Researcher: The target is the TFIIS N-terminal domain of human Elongin-A2: STTLHAVEKLQVRLATKTEPKKLEKYLQKLSALPMTADILAETGIRKTVKRLRKHQHVGDFARDLAARWKKLVLVD

The starting design is a 93-residue minibinder: MKIREVLDNILVFEVPKGLQIVVLKKPYRKKKDPNKPKSYLKFFLTFKDNDDLVIQVGQINFQEEKISFKVFKKEAEKVAKEIAKKALKELGQ

Predicted starting complex, target first:
Amino acid sequence: STTLHAVEKLQVRLATKTEPKKLEKYLQKLSALPMTADILAETGIRKTVKRLRKHQHVGDFARDLAARWKKLVLVD
Amino acid sequence: MKIREVLDNILVFEVPKGLQIVVLKKPYRKKKDPNKPKSYLKFFLTFKDNDDLVIQVGQINFQEEKISFKVFKKEAEKVAKEIAKKALKELGQ
């Protein structure tokens, strides 16, 4: 799907880029996507974002986004 | 060629000329078959130096015994095979 491909590309970018402003941009784009439990399960993007929870610049954003996605997985 | 494990499902290969190959280990969407592999691999090309460009360049599907790569030159095929071999070893399958 279009959303799945967008998530995969952002996952690749989050795994390879370290600049704080870029990380912020990618997380903002992820936050705007229509995330589903299926996409979370297929990509594992929640774990990728959880890795950033302690990041000085984006940590709070990453924590809130991962928490929001956790609700999607826990609610059928 | 340097290899960096970002997470248990993500490897990054540093390839010459500022290129990176990122390997994502992905679960199959269907119910698990205990006699078949549990995951497959997708391969992406990106650039180390600030390009947002990300291109899927290959995939290995173990359940269908299919391997596909976008190989632009014969020399690149050899490198792709080495990357795939190392990814299988590092990510487990």

How does it sit?

Modeller: All structures and outcomes here are computed, not measured. The binder lays its strands across the target's helices. Binder V22, F44 and V54 cover target V12, while binder K26 and K42 form salt bridges with target E8. Binder L7 rests against target K47, T48 and R51.

Researcher: What happens if we mutate the binder with R4W, D8Q and D52M?

Modeller: Predicted binding weakens. Binder R4 loses its hydrogen bond to target A15's backbone, and removing the aspartates breaks salt bridges to target K47 and K25. No replacement finds a steady contact, and the pose shifts. The start remains our reference, the best design so far.

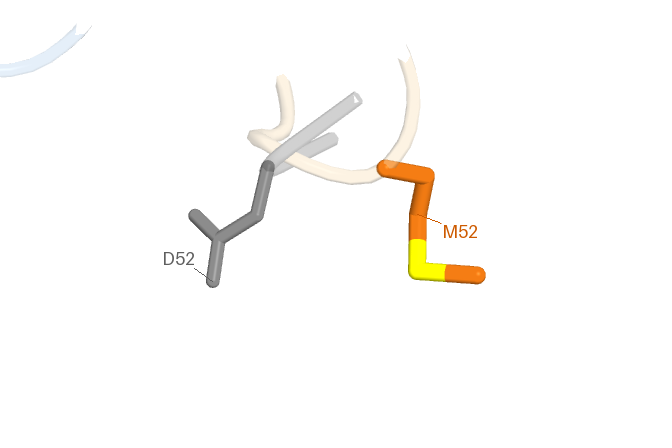
Binder D52M, with the old binder overlaid on the new pose; close-ups show old side chains gray, new ones orange and any target residues blue. In every panel, a dashed line is a polar contact in that particular model; some don't hold up in repeat predictions, and the text doesn't count them.

Researcher: Would skipping D51P with Q56E mean missing a better binder?

Modeller: No, predicted binding is about the same. Binder D51 only grazed target K17, whereas proline leans on target K22. Binder E56 brings a like charge near target E8, possibly offsetting that gain. The reference stands.

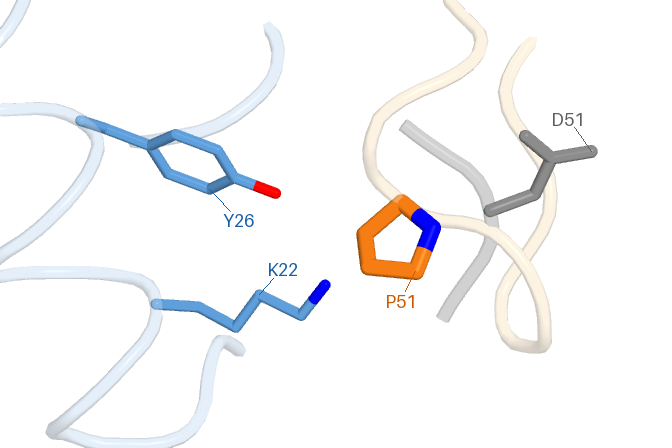
Binder D51P with target K22 and Y26.

Researcher: Up, down or flat for P27G, D51P and Q56E together?

Modeller: Slightly up, in the prediction, and this becomes the reference. Only P27G distinguishes it from the previous variant. Proline rested against target E42, while glycine makes a backbone-to-backbone hydrogen bond with it, plausibly using the amide hydrogen that proline lacks.

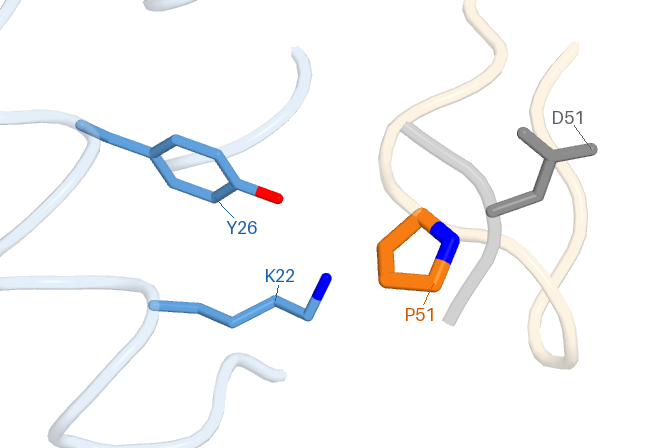
Binder D51P beside target K22 and Y26.

Researcher: What do L7N and K26N do?

Modeller: Modelled binding gets weaker, so neither stays. Binder N7 keeps leucine's contact with target K47 but loses T48 and R51. Binder N26 offers target E8 a hydrogen bond in place of a salt bridge. Lost nonpolar surface, lost charge or both could be responsible.

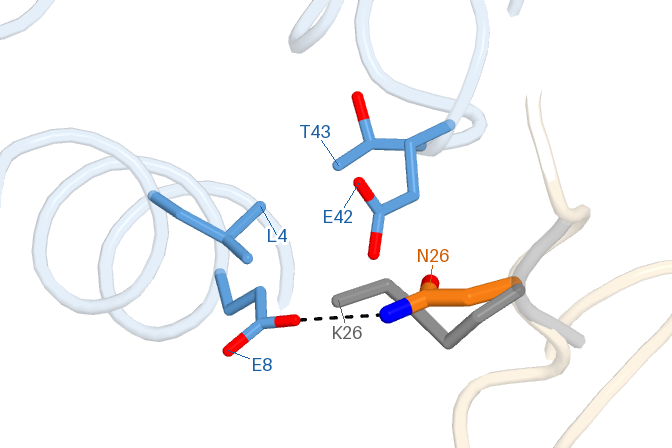
Binder K26N with target L4, E8, E42 and T43.

Researcher: I'm tempted to drop L24I with K30V. Would I miss an improvement?

Modeller: No, it is expected to bind about the same. Binder L24 touched target Q11 and V12, and isoleucine keeps only Q11, apparently a tolerable loss. Binder position 30 has no steady contact either way.

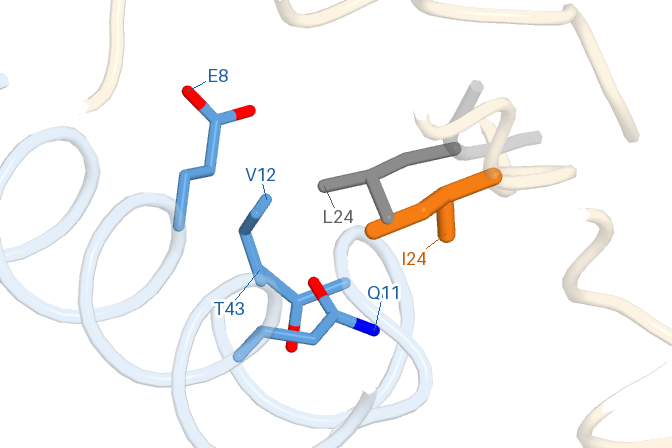
Binder L24I with target E8, Q11, V12 and T43.

Researcher: Which way does binding move with L7D and G27R?

Modeller: The prediction is flat, so the reference holds. Binder D7 trades leucine's broad contact for a salt bridge with target R51, which may compensate. Binder R27 retains the backbone bond to target E42, so that bond doesn't require glycine.

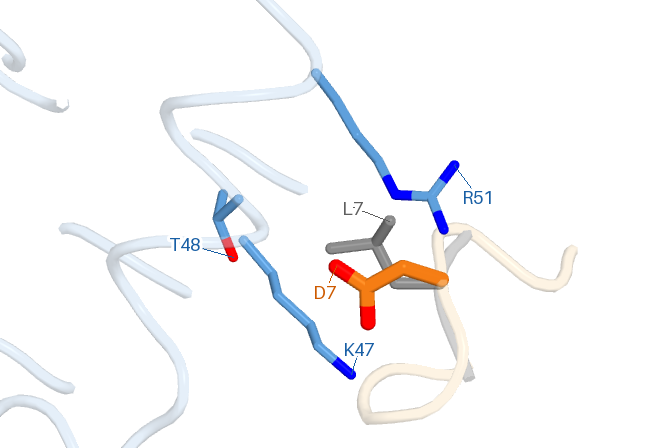
Binder L7D with target K47, T48 and R51.

Researcher: What if we go with L7Q, L24N and F44Y?

Modeller: Predicted binding falls sharply, and none is kept. Binder Q7 and N24 hydrogen-bond to target T48 and Q11, respectively, but give up the leucines' packing. Binder Y44 still touches target V12 but loses E8. The polar bonds may repay the lost packing poorly, though no mutation is isolated.

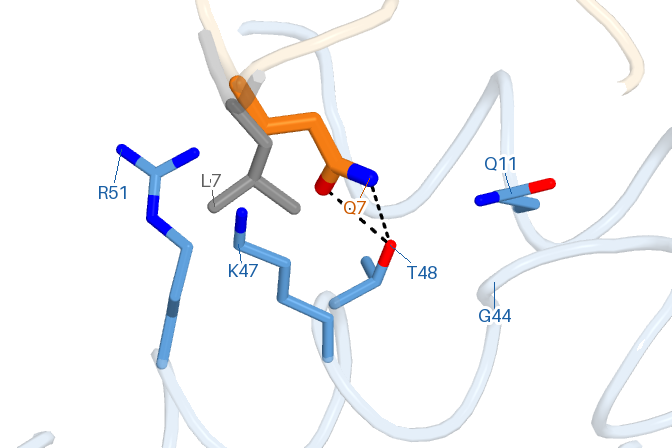
Binder L7Q with target Q11, G44, K47, T48 and R51.

Researcher: Would leaving out Q20Y with D52V cost me a better binder?

Modeller: Yes, it is predicted to bind slightly better and becomes the reference. Binder Y20 lies against target T16, which glutamine only brushed. Binder V52 keeps the backbone bond to target R13 while losing aspartate's links to target K22 and Y26, suggesting those are dispensable here.

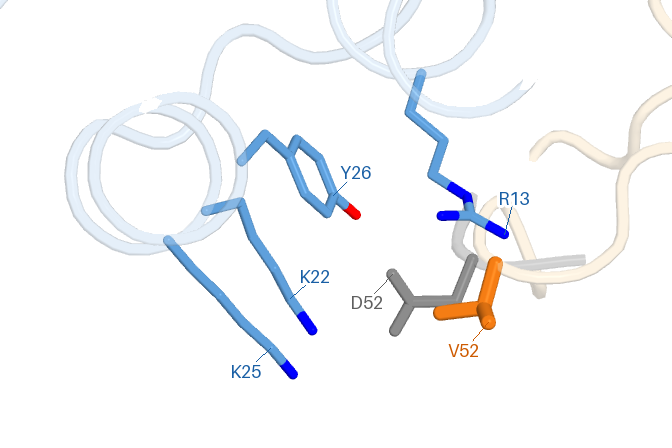
Binder D52V with target R13, K22, K25 and Y26.

Researcher: Up, down or flat for Y20Q with R29E?

Modeller: Flat, as modelled, leaving the reference unchanged. Binder Q20 gives up most contact with target T16. Binder E29 loses arginine's contacts with target D38 and E42, as like charges might. Binder K30 now reaches target D38, perhaps compensating.

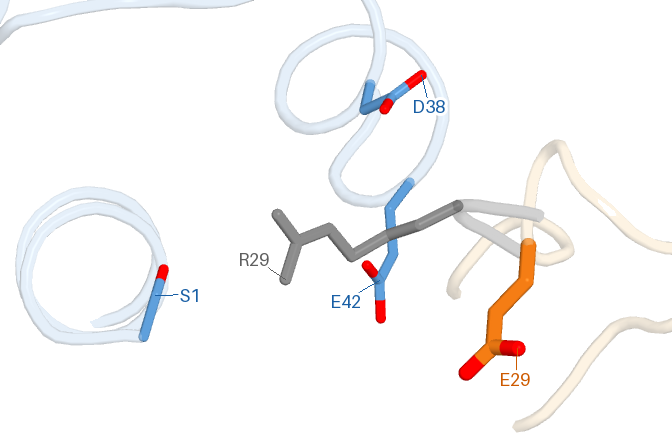
Binder R29E with target S1, D38 and E42.

Researcher: What happens with V22L and G27N?

Modeller: Computed binding is far weaker, so both are discarded. Binder L22 still touches target V12, and binder N27 adds a hydrogen bond to target A41's backbone. However, binder L24 loses target V12. The larger leucine might crowd that patch, but the contacts don't clearly explain so large a drop.

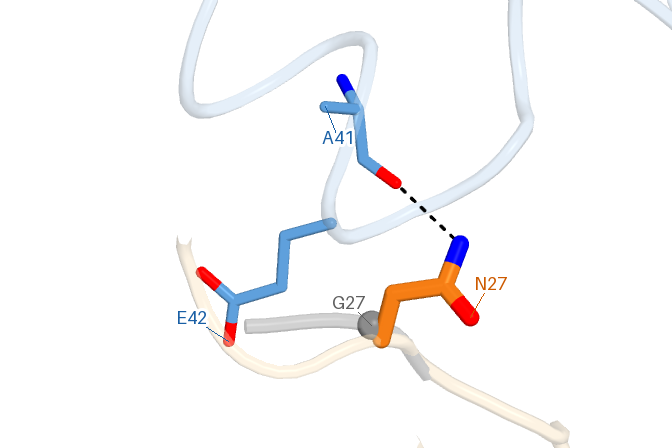
Binder G27N with target A41 and E42.

Researcher: If I drop Y20Q with K48N, do I miss anything?

Modeller: Yes, predicted binding improves, making this the reference. The mutated sites don't explain it: binder Q20 hardly reaches target T16, and position 48 has no steady contact before or after. Elsewhere, binder D8 settles against target K47, and binder Y28 and Y40 against target E42, so the effect may be indirect.

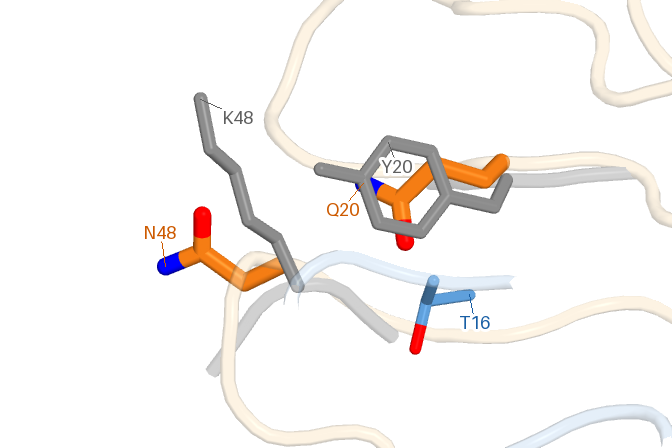
Binder Y20Q and K48N with target T16.

Researcher: Does binding rise, fall or hold with D8Y and F44L?

Modeller: It falls steeply in the prediction, and the reference stays. Binder D8 paired with target K47, and binder F44 covered target E8 and V12. The variant cannot be placed reliably on the target, so its contacts are unknown. Losing either the charge or the aromatic ring could matter.

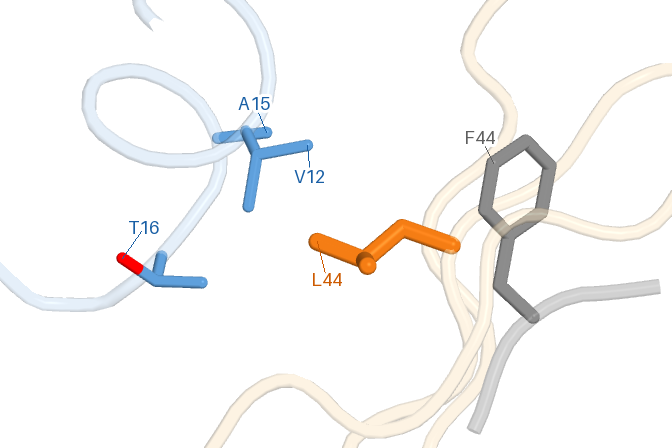
Binder F44L with target V12, A15 and T16, the old binder overlaid on the new pose.

Researcher: What comes of N9Q, K26R and F44S?

Modeller: Much weaker predicted binding, so none carries forward. The pose shifts, and binder position 9, previously marginal, hydrogen-bonds to target R51. But binder R26 loses lysine's contacts with target E8 and E42, and binder S44 scarcely reaches target V12. Serine is probably too small and polar to replace the ring.

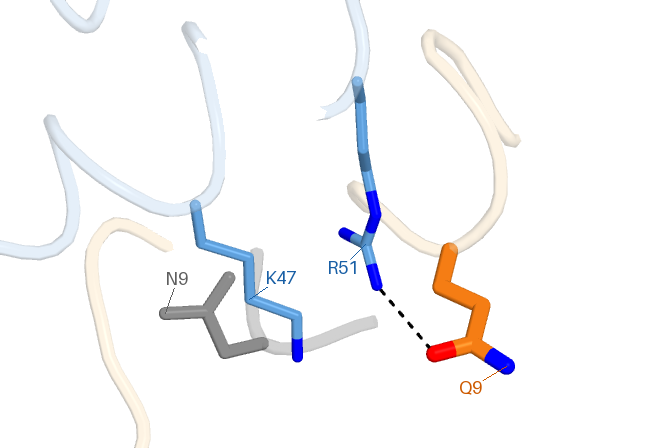
Binder N9Q with target K47 and R51, the old binder overlaid on the new pose.

Researcher: Would omitting K26R, F44Y and P51E mean missing a better binder?

Modeller: No, drop them; predicted binding declines greatly. Binder R26 adds a salt bridge to target E42, binder Y44 a hydrogen bond to target E8, and binder E51 a salt bridge to target K25. Those gains don't explain the result. Burying polar groups may be costly, and binder L24 again loses target V12.

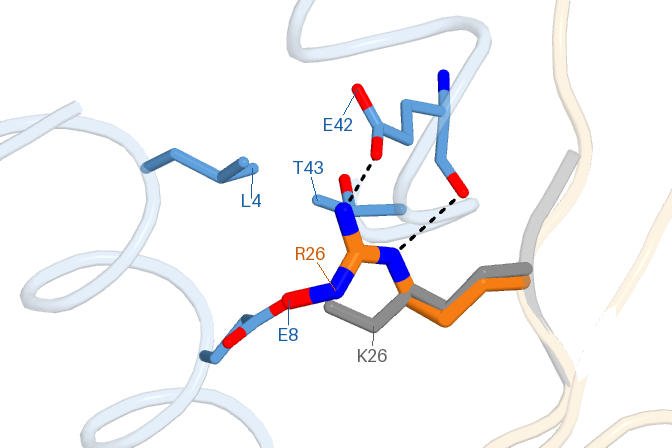
Binder K26R with target L4, E8, E42 and T43.

Researcher: Which design is best overall?

Modeller: The one carrying P27G, K48N, D51P, D52V and Q56E, with position 20 back to glutamine. It has a confidently modelled interface and is predicted to bind far better than the start: MKIREVLDNILVFEVPKGLQIVVLKKGYRKKKDPNKPKSYLKFFLTFNDNPVLVIEVGQINFQEEKISFKVFKKEAEKVAKEIAKKALKELGQ

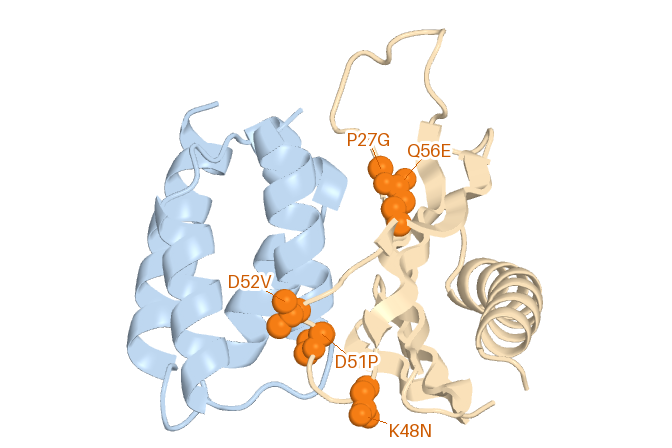
The final complex, with the target pale blue, the binder pale orange and side chains differing from the start as orange spheres.

Researcher: So what does this target want?

Modeller: The predictions favor nonpolar cover over target V12, from binder V22, L24, F44 and V54. Around it they favor complementary charges: binder K26 and K42 at target E8, and binder D8 at target K47. Binder position 7 suits leucine, though aspartate paired with target R51 appears tolerated. Binder positions 27 and 52 bond through their backbones to target E42 and R13, with glycine slightly preferred to proline at 27.

They disfavor replacing binder F44, K26 or D8, and combining V22L with G27N. Every such variant fared worse, though each carried several mutations, so individual blame is uncertain. Extra polar bonds did not reliably improve predicted binding, especially when nonpolar contact was lost.